User: How does this 64-residue minibinder sit on its target, a DUF1697 domain-containing protein from Streptococcus?

Target: MQRYLLLLRGINLGKQNKVIMPELREQLEKIGLEEVSSYINTGNLFFSSEENQSDIEKKITDVLSLHYDFSIPFVVIERSLILTESLPIWWEDSAKRKDALFYLPGTTKQTIEALIEDWELVDEDFLIGETALFWRVREEANAKQTAHSKKIMTKPFNQMVTLRNANTFNKLISLAKEK

Starting design: MTNEEILQKAYEVFGLADLYFEKDDQIEKAAMESGKDQEEAEKMYEKGMSELFEELRKKLEALQ

In silico complex, binder last:
Amino acid sequence: MQRYLLLLRGINLGKQNKVIMPELREQLEKIGLEEVSSYINTGNLFFSSEENQSDIEKKITDVLSLHYDFSIPFVVIERSLILTESLPIWWEDSAKRKDALFYLPGTTKQTIEALIEDWELVDEDFLIGETALFWRVREEANAKQTAHSKKIMTKPFNQMVTLRNANTFNKLISLAKEK
Amino acid sequence: MTNEEILQKAYEVFGLADLYFEKDDQIEKAAMESGKDQEEAEKMYEKGMSELFEELRKKLEALQ
């Protein structure tokens, strides 16, 4: 029995792309995922399963496409990978903004590295992790000039990842530790 | 405009991406620290985000 984090992208944008979390949890349980729980409406779920991860991902793809009329990109990450992630040394520092950008399927560290190697950084830092790209904007004074504001959130890069702010990320780590 | 289109355009407009990120963090924190149960906190978050997207829509329209 392994425990997984499921991260959905692009749901509950206000009242659009609506996913009612109790209904989603019920559908995931119906396909055999166990101990399904969620944190807020932005698509952060935990579940347990004895199935291999590729079969889990196929079942999630099928249930999402059956029950929703919009595309829901997602990533499934085994709990142990999240808990063993090497966080940046500055992850606990005060900053204007800190984000974890989890890789969606098809995105690799090498692809991320190649895309950002020529970017100009302004009062910002990043670390390319195993499950996510970690980014901080140090100060408000230049926040609007950063690669974070100009590059990360535009195509094609923004389609390769799903972003969680540091508050949510830290909560997910805490929840992953609880079982 | 859909809220997905509003968000995409806000990322492209100087200052609106920052507004989205700051307000989203505040709405999440307020909802989860409200002392409400999970269902009520999720409704608070949904309401706050709906209001944020309306604010973003109005600001984008004012730039046209």
């Amino acid at each position: 029995m392994q425990r997984y984090l499921l991260l959905l992208r692009g749901i509950n944008l206000g009242k659009q792309n609506k996913v009612i979390m109790p209904e989603l949890r019920e559908q995931l349980e119906k396909i055999g995922l166990e101990e399904v729980s969620s944190y807020i409406n932005t698509g952060n779920l935990f579940f347990s399963s004895e199935e291999n991860q590729s079969d889990i991902e196929k079942k999630i793809t099928d249930v999402l496409s059956l029950h929703y009329d919009f595309s829901i990109p997602f990533v499934v990450i085994e709990r142990s990978l999240i808990l063993t992630e090497s966080l940046p040394i500055w992850w606990e520092d005060s900053a204007k903004r800190k984000d974890a950008l989890f890789y969606l399927p098809g995105t690799t560290k090498q692809t991320i590295e190649a895309l950002i190697e020529d970017w100009e950084l302004v009062d910002e830092d990043f670390l390319i992790g195993e499950t996510a790209l970690f980014w901080r904007v140090r100060e408000e004074a230049n926040a609007k000039q950063t690669a974070h504001s100009k590059k990360i959130m535009t195509k094609p890069f923004n389609q390769m990842v799903t972003l969680r702010n540091a508050n949510t990320f830290n909560k997910l780590i805490s929840l992953a530790k609880e079982k | 405009m859909t809220n997905e289109e509003i968000l995409q355009k806000a990322y492209e407009v100087f200052g609106l991406a920052d507004l989205y990120f700051e307000k989203d963090d505040q709405i999440e924190k307020a909802a989860m620290e409200s002392g409400k149960d999970q269902e009520e906190a999720e409704k608070m978050y949904e309401k706050g985000m709906s209001e944020l997207f309306e604010e973003l829509r109005k600001k984008l329209e004012a730039l046209q």

Reply: Three helices make contact. In the first, binder Asn3 hydrogen-bonds to the target's Leu13–Gln16 loop. In the second, binder Phe21 lies against target Arg97, His148 and Met153, while binder Asp25 forms a salt bridge with Arg97. The third runs past target Asn41 and Lys18 to rest Phe53 on target Leu13. All structures and mutation effects here are computed predictions, not measurements.

User: Does changing glutamate 4 to glutamine, phenylalanine 14 to proline and phenylalanine 21 to leucine strengthen predicted binding?

Reply: Yes, greatly. Binder Gln4 settles against target Leu13, which Glu4 only grazed, and Pro14 keeps the contact with target Lys144. Leu21 gives up target His148 but retains Arg97 and Met153, perhaps fitting better than a rigid ring. No mutation can be credited alone; all three carry forward as the best design so far.

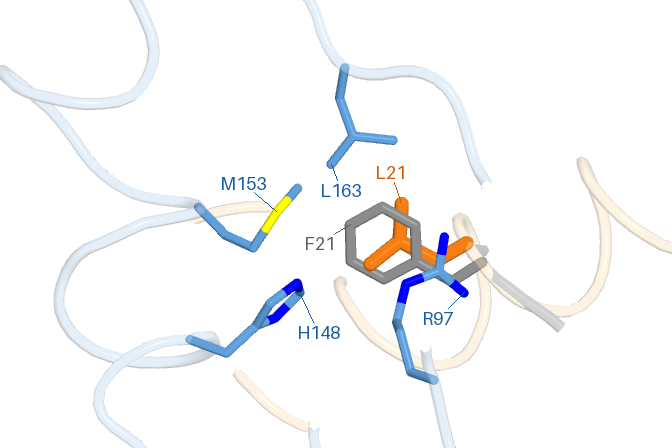
Phenylalanine 21 to leucine beside target Arg97, His148 and Met153, with the old side chain gray, the new orange and target residues blue. The close-ups each come from a single predicted structure, whose polar contacts are dashed; some don't hold up in repeat predictions, and the text doesn't count them.

User: Weaker or stronger than that design: glutamine 4 to leucine, glutamate 22 to threonine and methionine 32 to arginine?

Reply: Much weaker, the prediction says. Binder Leu4 still touches target Leu13, but Thr22 loses Glu22's salt bridge to target Lys96. Arg32 hydrogen-bonds to target Tyr39 while giving up methionine's nonpolar contact with Ile40. Either loss could matter.

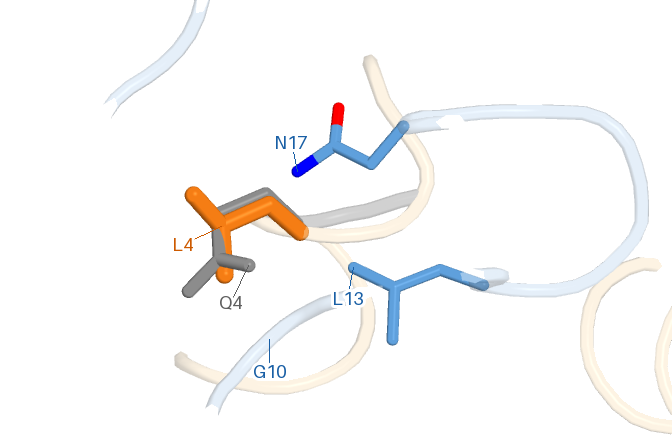
Glutamine 4 to leucine near target Leu13 and Asn17.

User: Claim: glutamine 4 to isoleucine, leucine 21 to phenylalanine and glutamate 28 to serine beat the best design so far. Agree or disagree?

Reply: Disagree; predicted binding is far worse. Binder Ile4 keeps target Leu13, but Phe21 trades target Arg97 for Leu163. Ser28, probably too short, loses Glu28's contacts with target Ile40 and Thr168.

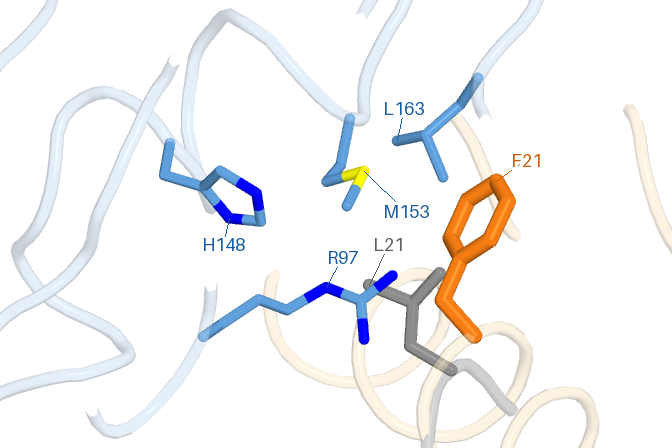
Leucine 21 to phenylalanine among target Arg97, Met153 and Leu163.

User: Which way would binding move with glutamate 12 to phenylalanine, aspartate 18 to glutamate, leucine 21 to valine and glutamate 42 to aspartate?

Reply: Sharply downward, most likely, and no reliable placement emerges. Previously, binder Glu12 touched target Thr154, and Asp18 made only glancing contacts. Shortening binder Leu21 and Glu42 may pull them away from target Met153 and Asn41, respectively, but the cause is unresolved.

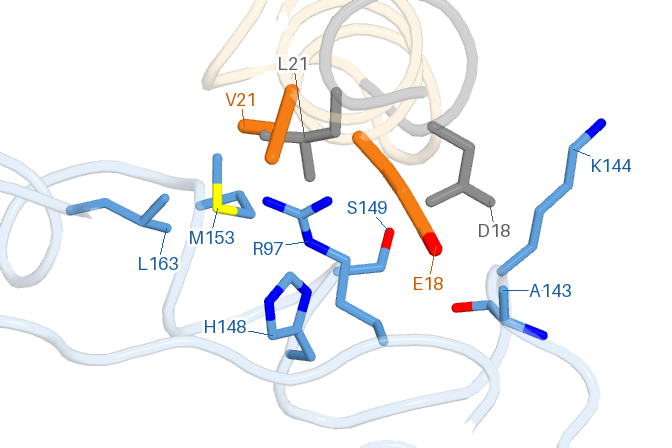
Leucine 21 to valine and aspartate 18 to glutamate near target Arg97, Ser149 and Met153.

User: Is the binder better, worse or the same with aspartate 18 to serine, aspartate 25 to glutamate and phenylalanine 53 to alanine?

Reply: Far worse in the prediction, with no dependable pose. Binder Glu25 keeps the charge, but its extra length may upset Asp25's bonds to target Arg97 and Asn165. Alanine also removes the ring that covered target Leu13.

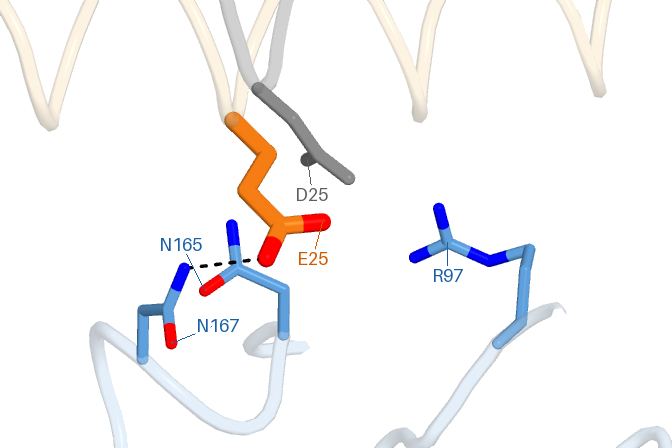
Aspartate 25 to glutamate near target Arg97 and Asn165.

User: Do leucine 21 to tyrosine, glutamate 28 to methionine, glutamine 38 to methionine and glutamate 42 to glycine strengthen binding?

Reply: No, predicted binding weakens greatly, and the binder docks differently. Its Tyr21 moves to target Asn165 and Asn167, Met28 to Leu163, and Met38 to Lys150, while Gly42 holds nothing. Removing three polar side chains from around target Ser38–Asn41 may undo the original alignment.

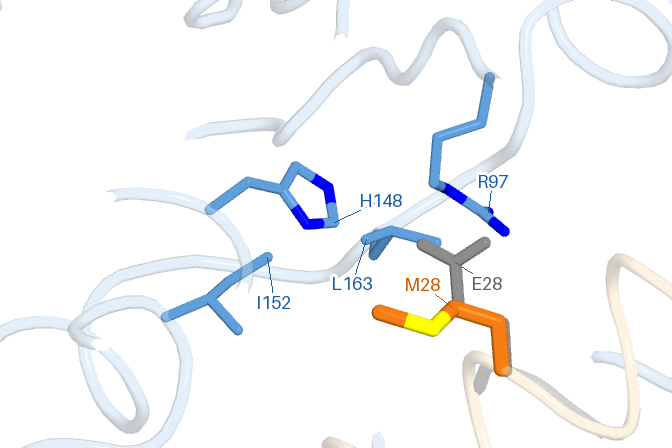
Glutamate 28 to methionine near target His148 and Leu163, with the old binder laid onto the new pose.

User: Weaker or stronger: asparagine 3 to leucine alone?

Reply: Predicted to be much weaker, with no trustworthy placement. Binder Asn3 hydrogen-bonded to the backbone of target Leu13 and, through its own backbone, to Gln16. Leucine's side chain cannot hydrogen-bond, which suggests this loop needs a polar partner here.

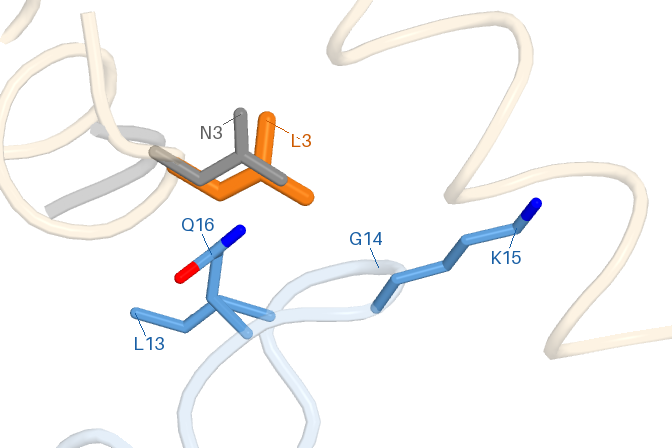
Asparagine 3 to leucine beside target Leu13 and Gln16.

User: Claim: glutamate 22 to tryptophan, glutamine 38 to alanine and glutamate 42 to lysine improve binding. Agree?

Reply: Disagree; modelled binding is far worse, and the pose changes. The binder loses Glu22's salt bridge to target Lys96, Gln38's hydrogen bond to target Ser38, and Glu42's hold on target Ile40 and Asn41. Positive Lys42 may also be unwelcome near target Lys18.

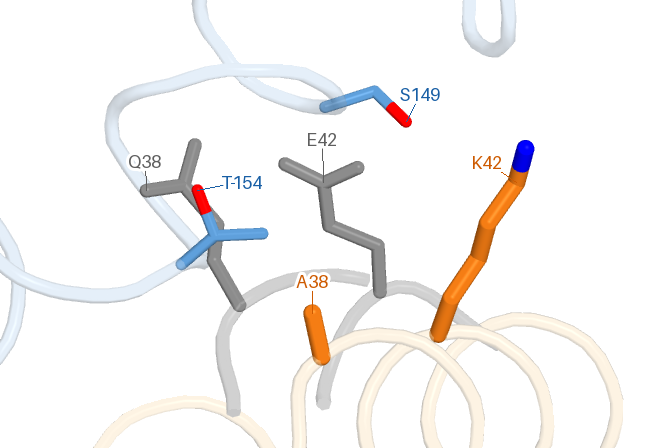
Glutamate 42 to lysine and glutamine 38 to alanine with target Ser149 and Thr154, the old binder laid onto the new pose.

User: Where would leucine 21 to tryptophan, aspartate 25 to glutamine and glutamate 42 to asparagine take binding?

Reply: A long way down, by prediction. Binder Trp21 reaches target Lys96, Arg97 and His148 but leaves Met153. Neutral Gln25 loses the Arg97 salt bridge and the hydrogen bond to target Asn165, while binder Asn42 keeps target Asn41 but drops Ile40. The new contacts apparently cannot compensate.

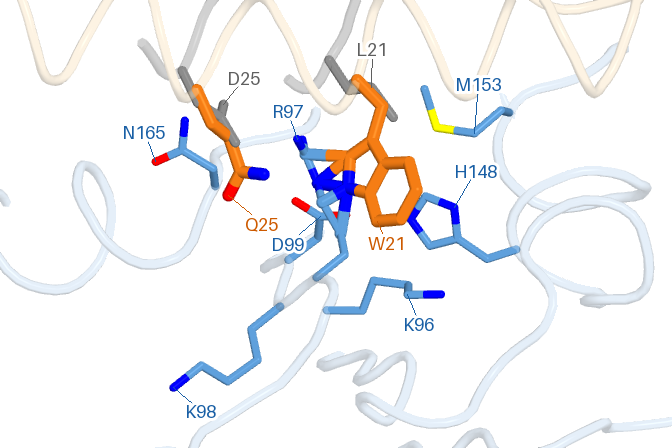
Leucine 21 to tryptophan and aspartate 25 to glutamine near target Arg97, Met153 and Asn165.

User: Better, worse or the same: aspartate 18 to valine?

Reply: Better, as modelled. Binder Asp18 only brushed the target, whereas Val18 nestles against target Ser149 and Met153. A small nonpolar group plausibly suits that methionine better than a charge does. Binder Gln8 also gains hydrogen bonds to target Lys155, though some contacts elsewhere lapse. Val18 joins the best design so far.

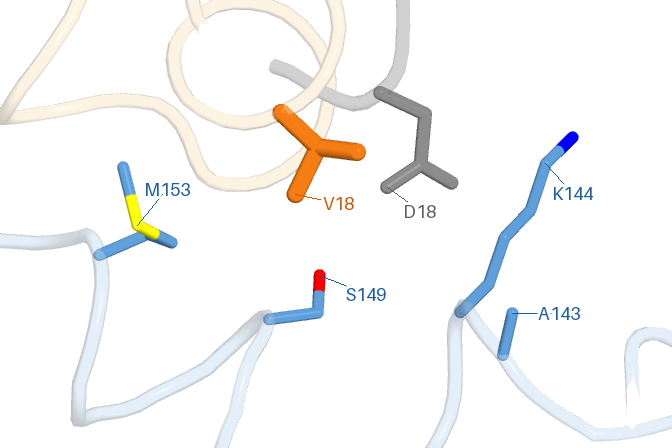
Aspartate 18 to valine beside target Ser149 and Met153.

User: Does alanine 41 to serine strengthen that updated design?

Reply: No, predicted binding is about the same. Neither side chain at this third-helix position makes steady contact with the target, so the added hydroxyl seems to offer little here. Alanine stays.

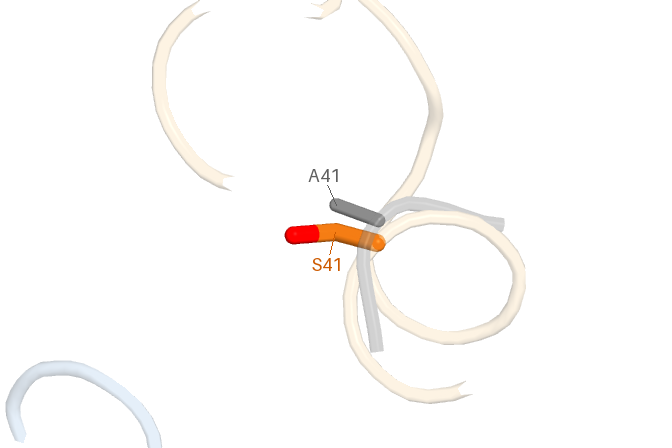
Alanine 41 to serine, with no target residue close enough to draw.

User: Weaker or stronger: glutamate 46 to proline?

Reply: Weaker, in the prediction. Binder Glu46 lay against target Lys15 and formed a salt bridge with Lys18. Proline offers those lysines no charge, scarcely reaches the target and may distort the third helix.

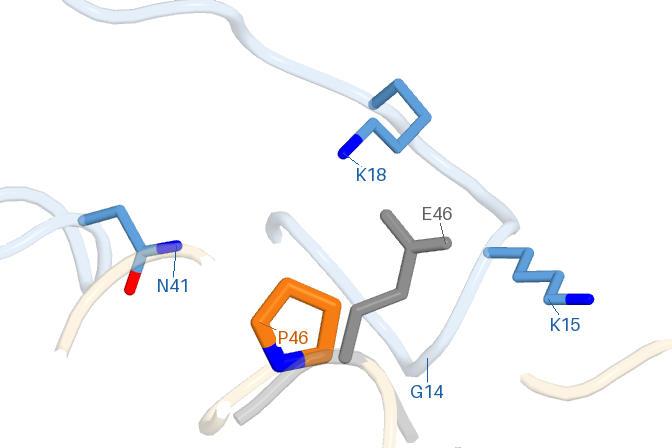
Glutamate 46 to proline near target Lys15 and Lys18.

User: Claim: glutamine 8 to threonine, glutamate 28 to lysine and glutamate 46 to aspartate make a better binder. Agree?

Reply: Disagree; it is predicted to bind worse. Binder Thr8 loses Gln8's hydrogen bonds to target Lys155. Lys28 still touches target Ile40, and Asp46 keeps the bridge to target Lys18, trading Lys15 for a hydrogen bond to Asn41. Preserving that bridge appears insufficient to offset the other changes.

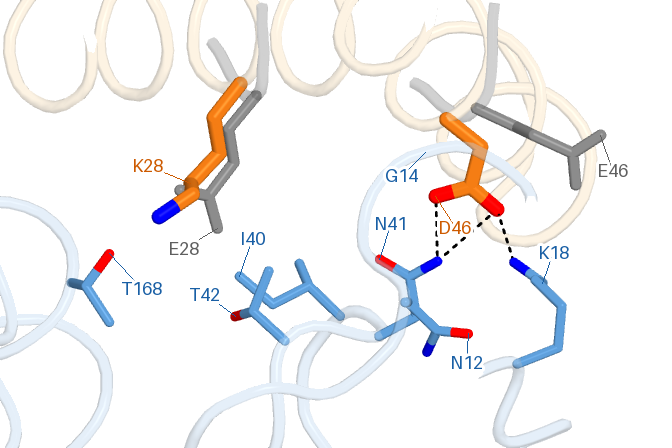
Glutamate 46 to aspartate and glutamate 28 to lysine near target Lys18, Ile40 and Asn41.

User: Which way would binding go with leucine 7 to tryptophan, glutamate 28 to tyrosine, glutamate 42 to phenylalanine and phenylalanine 53 to leucine?

Reply: Steeply down, most likely, with no convincing pose. Binder Leu7 and Phe53 both rested on target Leu13, while Glu28 and Glu42 met target Ile40 and Asn41. Three new aromatic rings may crowd these surfaces.

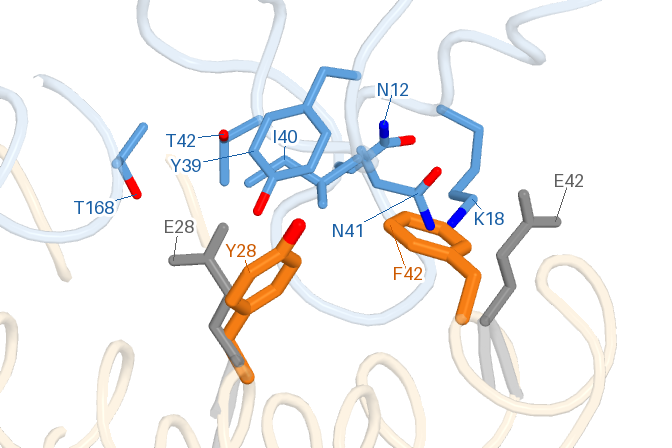
Glutamate 42 to phenylalanine and glutamate 28 to tyrosine near target Ile40 and Asn41, with the variant laid onto the earlier pose.

User: Is phenylalanine 53 to arginine better, worse or the same?

Reply: Far worse by prediction, and the placement is uncertain. Binder Phe53 gave target Leu13 a nonpolar partner. Arginine puts a positive charge there, close to target Lys15, which probably suits neither residue.

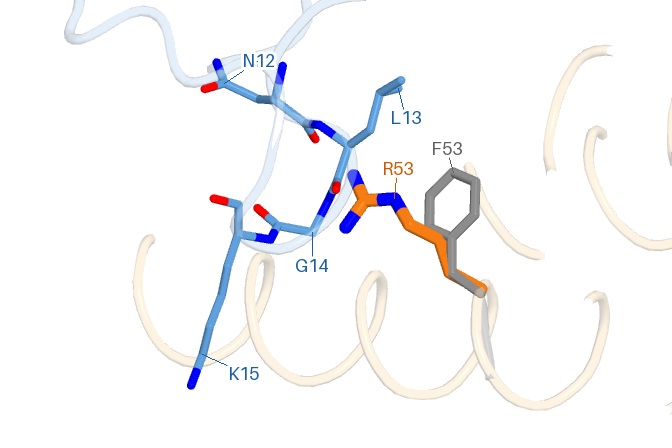
Phenylalanine 53 to arginine near target Leu13 and Lys15, with the variant laid onto the earlier pose.

User: Does glutamate 22 to serine bring stronger binding?

Reply: No, predicted binding falls sharply. Short, neutral Ser22 cannot make the binder's salt bridge to target Lys96, and hydrogen bonds to target Lys155 also vanish. This single mutation suggests that losing Glu22 contributed in the threonine and tryptophan rounds too.

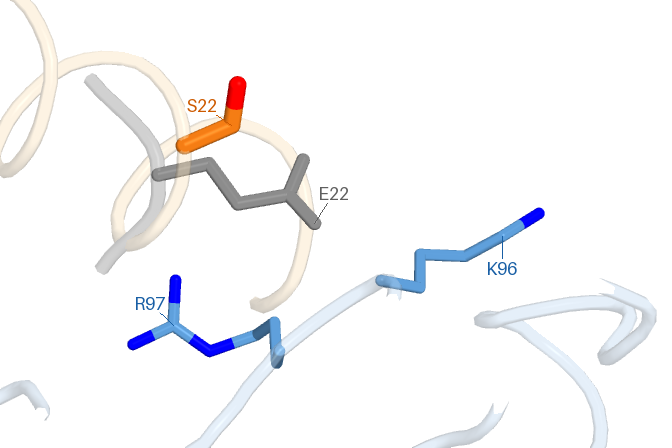
Glutamate 22 to serine near target Lys96 and Arg97.

User: Weaker or stronger: alanine 17 to asparagine, glycine 35 to alanine, glutamine 38 to glutamate and alanine 41 to serine?

Reply: Stronger, as computed, and all four are kept. Binder Asn17 preserves alanine's contact with target Met153 and adds hydrogen bonds to Ser149's side chain and backbone. Where Gln38 no longer held anything, binder Glu38 touches target Pro22 and forms a salt bridge with Arg25. Binder Ser41 now hydrogen-bonds to target Asn41, while Ala35, in a loop, makes no steady contact. Serine alone changed little earlier, but this round cannot apportion the credit.

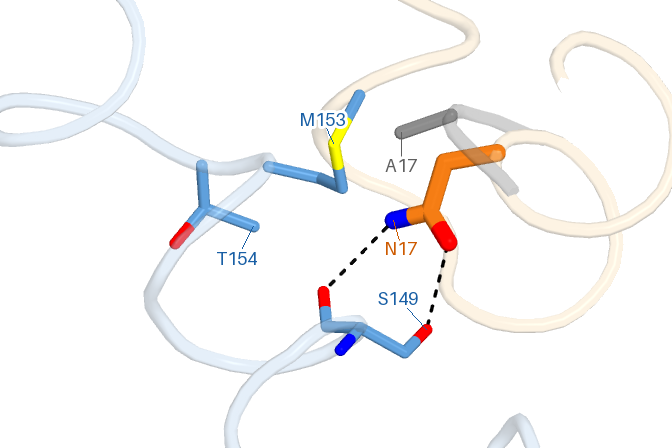
Alanine 17 to asparagine beside target Ser149 and Met153.

User: Which design is best overall?

Reply: That last one. It combines the first round's three mutations, Val18 and these four, and is predicted to bind far better than the start, with a confidently modelled interface.

Final design: MTNQEILQKAYEVPGLNVLYLEKDDQIEKAAMESAKDEEESEKMYEKGMSELFEELRKKLEALQ

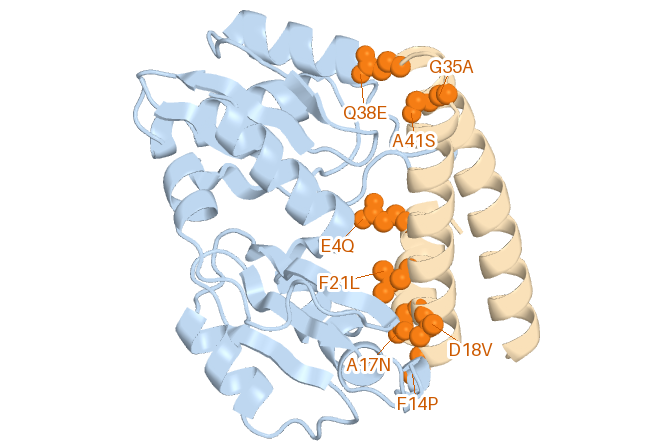
The final complex, with the target pale blue, the binder pale orange and side chains that differ from the start as orange spheres.

User: What does this target want from a binder?

Reply: The predictions favor nonpolar contacts framed by well-placed polar groups. The target's Leu13 loop takes hydrogen bonds from binder Asn3 and a nonpolar ring from Phe53. Around target Ser149 and Met153, the favored binder residues are modest in size: polar Asn17 and nonpolar Val18 and Leu21. Binder Met32 covers target Tyr39 and Ile40, with Glu28 also against Ile40.

Acidic binder residues meet the target's positive charges: Asp25 with Arg97, Glu38 with Arg25, and Glu42 and Glu46 with Lys18. Glu22 is favored too, although its bridge to target Lys96 is not among the final contacts.

Single mutations argue against leucine at binder position 3, serine at 22, proline at 46 and arginine at 53. The predictions also disfavor aromatic rings at 21 and replacing Asp25, Glu28 or Glu42, less certainly, because those mutations always came with others.